# Minibinder side chains against a Bacillaceae MarR regulator

The binder covered a largely nonpolar surface on a MarR family transcriptional regulator from Bacillaceae, spanning the target's N-terminal helix, the loop and strand after it, and a segment further along the chain. All structures and binding changes here were computed, and none was confirmed by measurement.

Target sequence: MSYEEYRVFLKLLGKLDFENYIRVTQTEIAKELGMKQPSVARAIKGLLEQDIIRKGPKVGNSNTYRLNPMIGHKGQGINKTKKEYEHLKRIK

Starting binder, 69 residues: SAEKEREIANQRTKLGAIKIPIDFAIKHGIKKPEESFAKKADMYLKLYSKSEDSFSRNLAKKLLKELHQ

A model of the two together, with the target as the first chain:
């Protein structure tokens, strides 16, 4: 994880709701951190590629993200959460 | 129950997410967490320090100490 990814992830966690969703624009992140928008976009892409966060549905003009439910998992012990996540994918 | 298992899974997910920047800060010698993160993390860590899930409870207590060291 890069320092830019760290800074952006802290900002995302500061906006986390109780159900592990995050509603934020990249412009808002860039303004709050004093980062250029391409740098924010790269950091978000890196967090997505590392499977730390996943894209959620858009709400109006706002992107949403969610925490990957597997990051609370130490490689064992939460198989039911994995099932629920996979079940939600199948509903589509 | 399935509802309780979902709540525990969400707790563990949130704790795992909070752990990532705390571990990064320790590894890189960053001593002052960003204020909005610190406030939000403190709230969840205090809440989950009383979790009925022993994994969440123990991890929350550990992370709370690390957040404030």
């Amino acid at each position: 994880m890069s320092y830019e990814e760290y800074r952006v992830f802290l900002k995302l966690l500061g906006k986390l709701d109780f159900e592990n969703y995050i509603r934020v624009t990249q412009t808002e992140i860039a303004k709050e951190l004093g980062m250029k928008q391409p740098s924010v976009a790269r950091a978000i892409k890196g967090l997505l590629e590392q499977d730390i966060i996943r894209k959620g549905p858009k709400v109006g003009n706002s992107n949403t993200y969610r925490l990957n439910p597997m990051i609370g998992h130490k490689g064992q012990g939460i198989n039911k959460t994995k099932k629920e996540y996979e079940h939600l994918k199948r509903i589509k | 129950s399935a509802e309780k298992e979902r709540e525990i899974a969400n707790q563990r997910t949130k704790l795992g997410a909070i752990k990532i920047p705390i571990d990064f800060a320790i590894k890189h010698g960053i001593k002052k967490p960003e204020e909005s993160f610190a406030k939000k993390a403190d709230m969840y860590l205090k809440l989950y320090s009383k979790s009925e899930d022993s994994f969440s409870r123990n991890l929350a207590k550990k992370l709370l100490k690390e957040l404030h060291q």

Every swap was made in the binder and judged against the baseline, the best design up to that point.

## 1. E34W

By the model's reckoning, E34W bound far more weakly than the baseline. The binder's loop residue E34 had formed a salt bridge with target K11. Tryptophan gave up that charge and added bulk, either of which may explain why no reliable complex emerged.

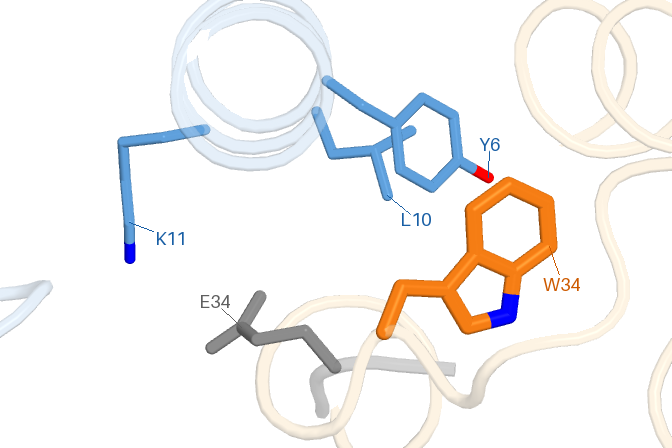
E34W near target Y6, L10 and K11, with the old side chain gray, the new one orange and target residues blue. In every panel, a dashed line is a polar contact in that particular model; the discussion ignores those that don't recur across predictions.

## 2. R6A/N10G/A25G/F37W

With R6A/N10G/A25G/F37W, the binder was predicted to hold the target far less firmly. Its placement became uncertain. Tryptophan may have crowded the spot where binder F37 met target L10 and L13, but the glycines could also have loosened helix 1.

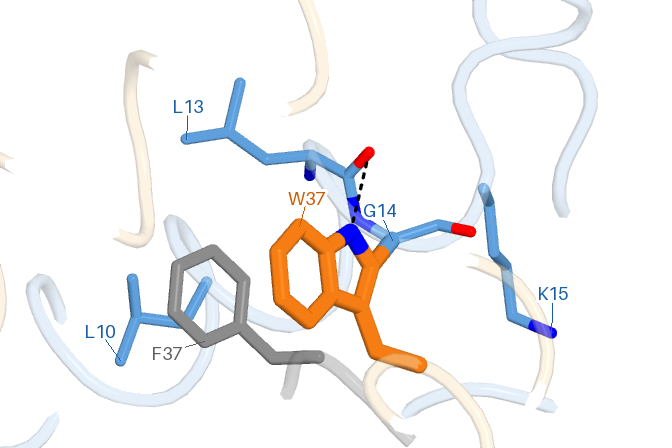
F37W beside target L10, L13, G14 and K15.

## 3. Y48W

Here Y48W was examined, and predicted binding was diminished. In helix 2, Y48 had only grazed target F18, and tryptophan made no lasting contact. Binder K14 gained packing on target N20, but binder E34 lost its salt bridge and K40 its packing on target G14, suggesting an indirect effect.

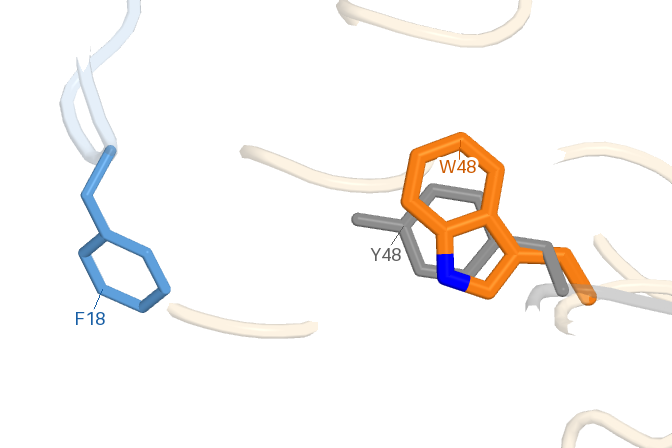
Y48W beside target F18.

## 4. A2L/A25G/F37I/L47V

The A2L/A25G/F37I/L47V swaps badly hurt modelled binding. No dependable arrangement was found. Of the replaced residues, only F37 had packed substantially on the target, making its lost ring a plausible but unproven cause.

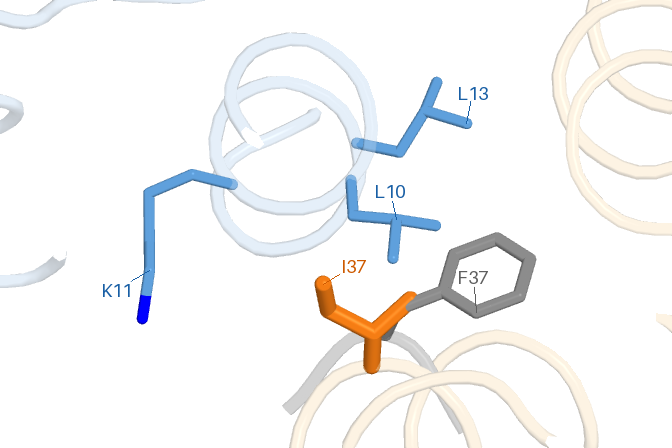
F37I, overlaid on the earlier pose, near target L10, K11 and L13.

## 5. I30Q

Checked in silico, I30Q looked like a large downgrade. The loop isoleucine had rested against target Y3 and Y6, which glutamine hardly reached, so these rings probably needed a nonpolar partner. Binder A9 gained packing on target I78, while binder R6 came near the like charge of target K80.

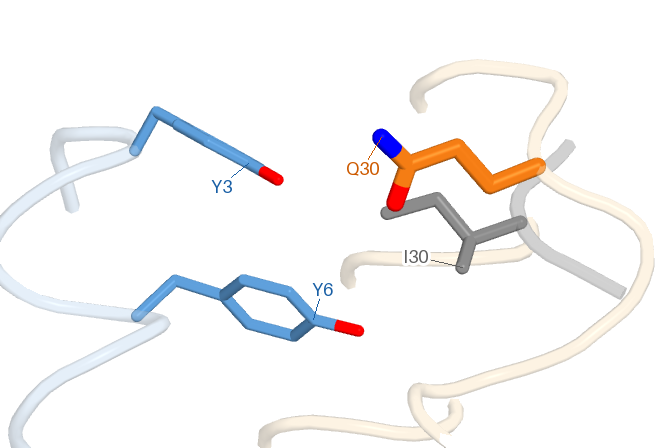
I30Q beside target Y3 and Y6.

## 6. K40E

The model rated K40E a far weaker binder than the baseline. From helix 2, K40 had lain against target G14 and hydrogen-bonded to the backbone of target L16. Glutamate cannot donate a hydrogen bond to a carbonyl, which may be why the variant found no convincing position.

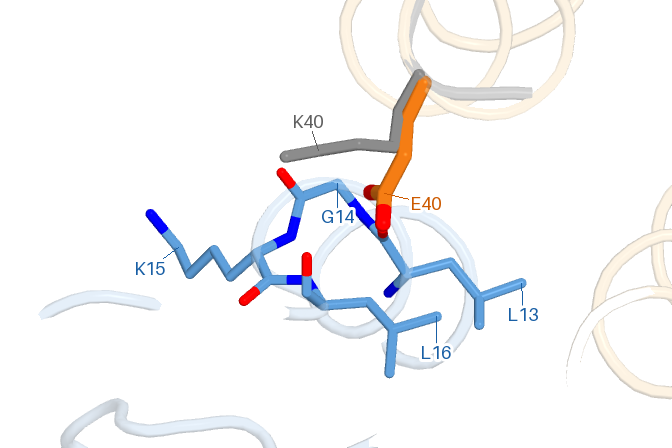
K40E, overlaid on the earlier pose, near target L13, G14, K15 and L16.

## 7. R12M/K14F/G16A/F24I

With R12M/K14F/G16A/F24I, the predicted hold was far looser. The complex could not be modelled reliably. The swaps removed K14's hydrogen bonds to target D17, F18 and N20, along with the F24 ring that covered the target's N-terminus, but their effects could not be separated.

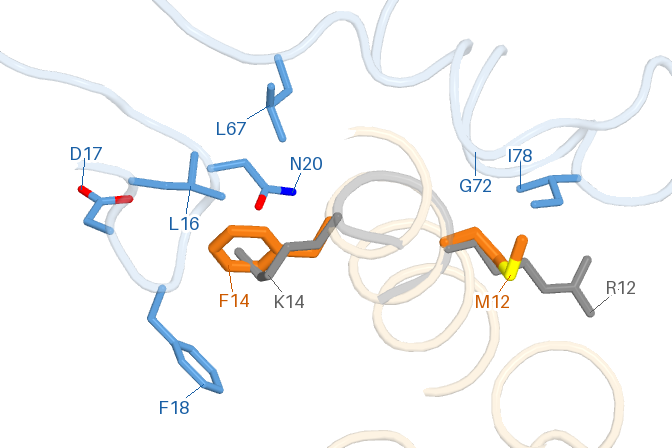
K14F and R12M, overlaid on the earlier pose, near target L16, D17, F18, N20, L67 and G72.

## 8. G16F

When G16F was examined, predicted binding was enhanced. This helix 1 glycine had scarcely reached target I71 and G72, whereas phenylalanine packed on both. Binder Y44 also gained a hydrogen bond to the backbone of target L16. Added nonpolar contact, a steadier helix or both could explain the gain. G16F was carried forward.

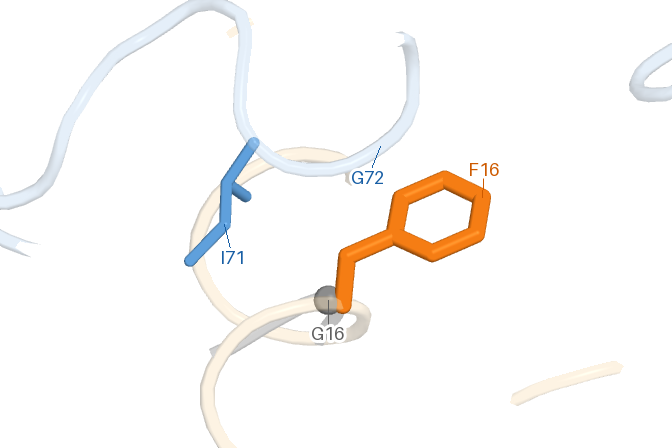
G16F beside target I71 and G72, with the old binder overlaid on the new pose.

## 9. S54M

The S54M swap severely hurt computed binding. S54 sat in helix 3 without any stable target contact, yet the variant could not be placed with confidence. The contacts did not explain this.

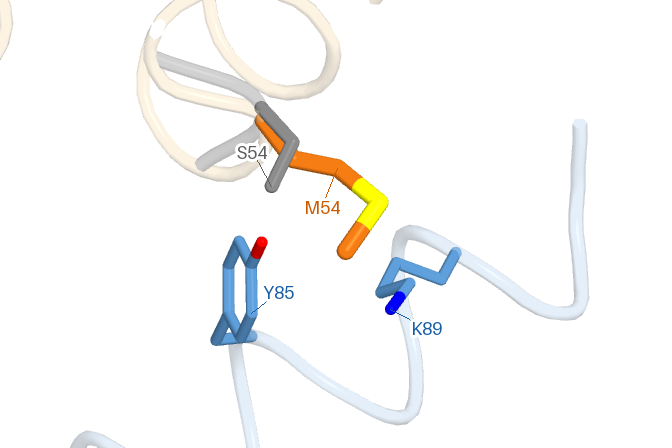
S54M, overlaid on the earlier pose, near target Y85 and K89.

## 10. R6K/F24M/K40R/K62H

In silico, R6K/F24M/K40R/K62H looked like a major downgrade. No trustworthy pose resulted. Binder R6 had paired with target E19, F24 had covered target M1, S2, Y3 and Y6, and K40 had touched target G14. Keeping charge or nonpolar character at those positions was not enough in this combination.

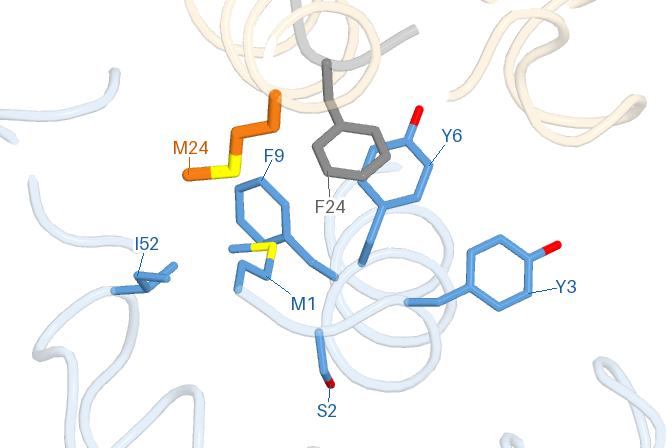
F24M near target M1, S2, Y3, Y6 and F9.

## 11. F16S/E34Q/S36A/Y44M

By the model's estimate, F16S/E34Q/S36A/Y44M bound much more weakly than the baseline. Binder S16 touched target I71 but not G72, and Q34 lost the salt bridge to target K11. M44 gave up tyrosine's packing on target F18 and its hydrogen bonds to that loop's backbone. Binder K14 lost its hydrogen bonds too, leaving several possible causes.

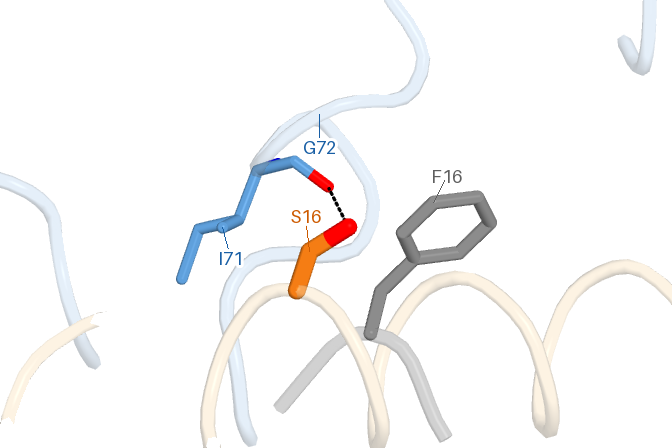
F16S beside target I71 and G72.

## 12. N10L/K14T/F24Y/Y44F

With N10L/K14T/F24Y/Y44F, the modelled binder held the target more firmly. Binder L10 packed on target E19 instead of hydrogen-bonding to it. T14 kept a hydrogen bond to target N20 but let go of the preceding loop. Y24 preserved most of the ring packing and added a hydrogen bond to the backbone of target Y3.

Binder F44, lacking tyrosine's hydroxyl, packed on target L16 and F18. Binder M43 and L47 also closed on that phenylalanine, and K40 regained its backbone hydrogen bond. Nonpolar packing may have suited this loop better than the lost hydrogen bonds, though no swap was isolated. All four entered the baseline.

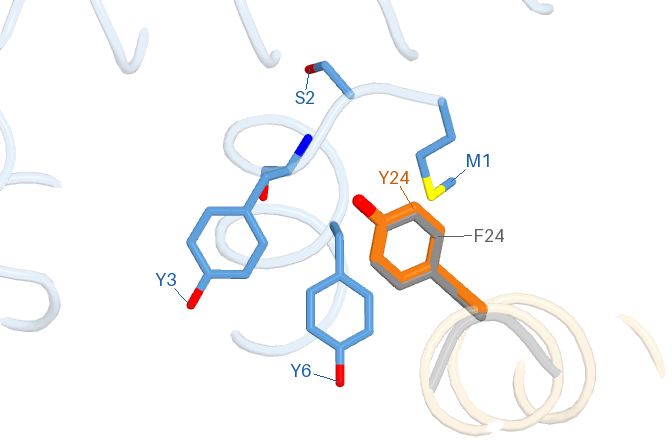
F24Y beside target M1, S2, Y3 and Y6.

## 13. F16L

Here F16L was tested, and predicted binding was essentially unaffected. Leucine packed on target I71 where phenylalanine had rested on target G72, so an aromatic ring appeared unnecessary. The baseline kept F16.

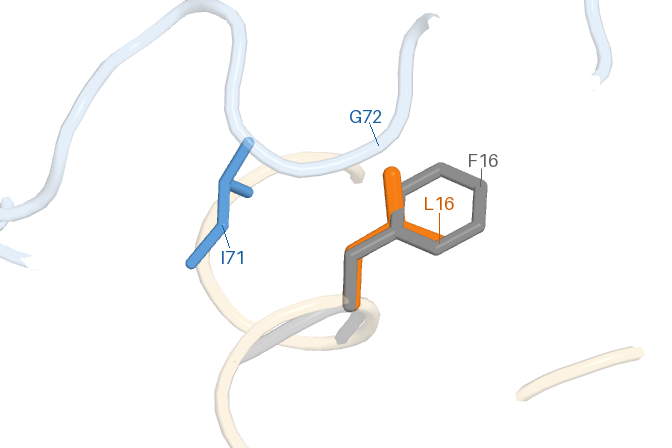
F16L beside target I71 and G72.

## 14. S36Q

The S36Q swap made little difference to modelled binding. Glutamine reached from helix 2 to hydrogen-bond with target K11, which serine had only brushed. Binder L10 traded its backbone hydrogen bond to target N20 for packing, and binder E34 left target L10, perhaps offsetting the new bond. S36 stayed.

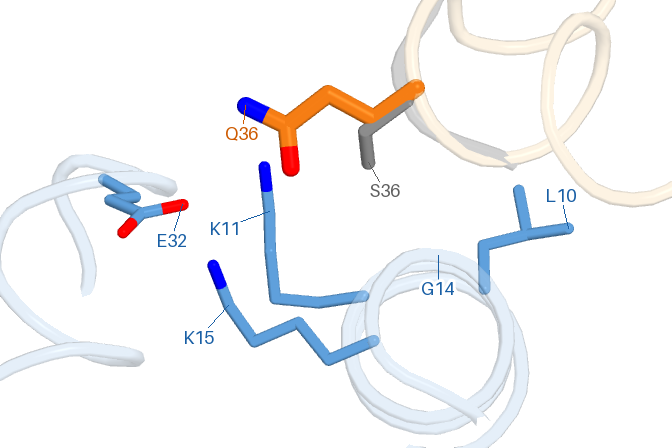
S36Q near target L10, K11, G14 and K15.

## 15. A17G/P21R/K40R/F44L

Checked computationally, A17G/P21R/K40R/F44L looked like a steep downgrade. The pose became unreliable. Binder P21 had nestled among target Y6, F9, L10 and L13, an unlikely home for a long, charged arginine. Trimming A17 against target L67, or either helix 2 swap, could also have contributed.

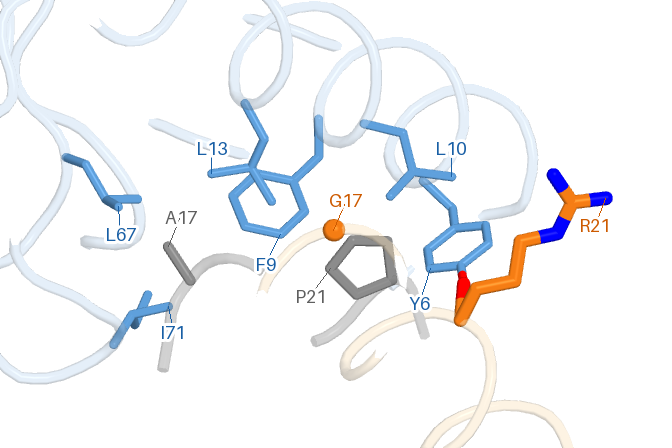
P21R and A17G near target Y6, F9, L10, L13 and L67.

## 16. Y48Q

The model judged Y48Q a weaker binder than the baseline. Glutamine lost the faint contact with target F18. Binder I30 left target Y3, binder E34 left target L10, and K40 moved its backbone hydrogen bond from target L16 to G14. Since tryptophan had also fared worse, Y48 may have helped position the binder's contact residues.

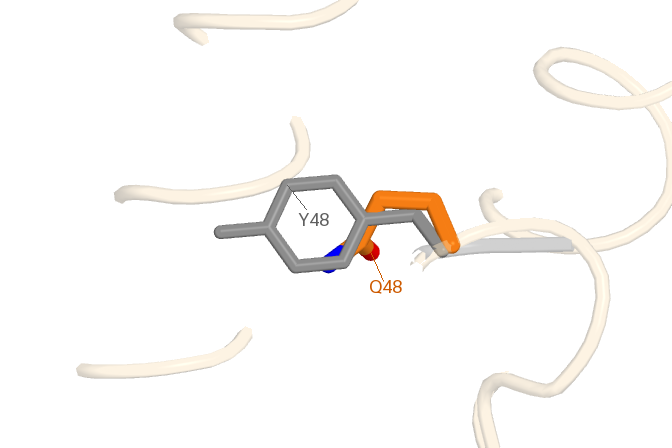
Y48Q, with the old binder overlaid on the new pose and no target residue near enough to draw.

## 17. E5R/L10Y/F16A/Y24F

With E5R/L10Y/F16A/Y24F, the predicted hold was about as firm. Binder position 5 stayed clear of the target, Y10 packed on target E19, and A16 touched target I71. F24 kept the ring packing without the hydrogen bond, and binder R6 lost its salt bridge. These positions seemed tolerant, although opposing effects could have cancelled. The baseline was unchanged.

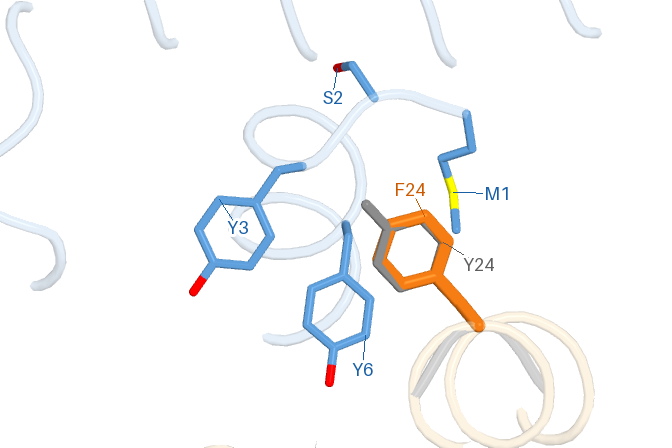
Y24F beside target M1, S2, Y3 and Y6, with the old binder overlaid on the new pose.

## 18. T13Y

When T13Y was examined, predicted binding was greatly diminished. In helix 1, threonine had packed on target L67 and hydrogen-bonded to the backbone of target P69. Tyrosine lost both interactions and lay against target P69, Y85 and L88, suggesting it was too large for threonine's niche.

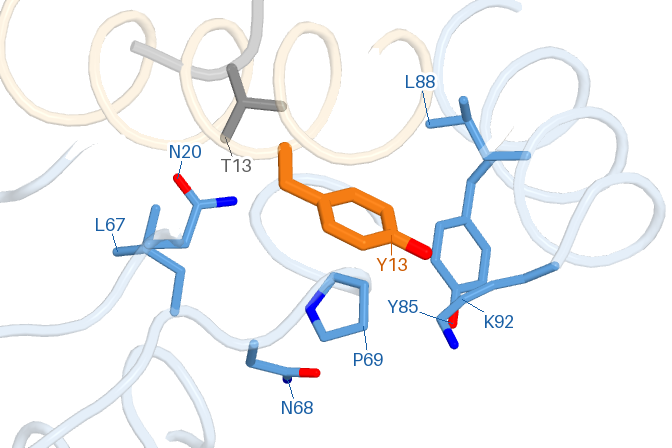
T13Y near target L67, P69, Y85 and L88.

## What the target wants from a binder

The best design came from trial 12. It carried N10L/K14T/G16F/F24Y/Y44F and was predicted to bind far better than the start, with a confidently modelled interface.

Final binder: SAEKEREIALQRTTLFAIKIPIDYAIKHGIKKPEESFAKKADMFLKLYSKSEDSFSRNLAKKLLKELHQ

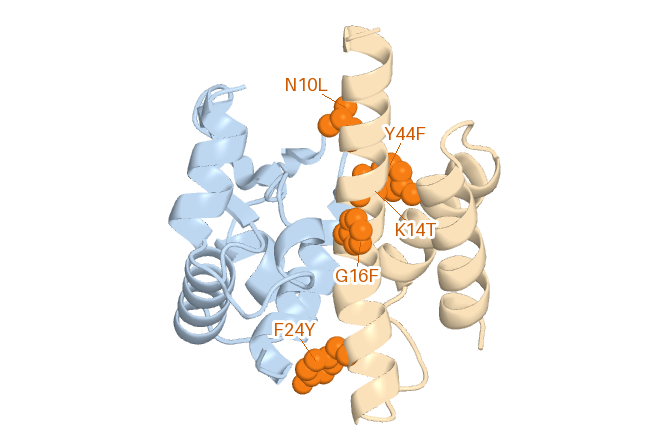
The final complex, with the target pale blue, the binder pale orange and side chains differing from the start as orange spheres.

The predictions favored nonpolar coverage of the target's N-terminal helix by binder I20, P21, I30, F37 and an aromatic ring at 24. Binder F44, M43 and L47 covered target F18. Near target I71 and G72, binder position 16 did better with phenylalanine than glycine, and leucine served about as well. Several of these preferences rested on contacts or combined swaps rather than isolated tests.

The favored polar contacts were binder T13 with the backbone of target P69, K40 with the backbone of target L16, and E34 with target K11. Binder T14 also bonded to target N20.

The models argued against bulky rings at binder positions 13 and 34, a polar replacement for I30, and a negative charge at 40. They also favored keeping Y48 and S54, although neither made much contact with the target.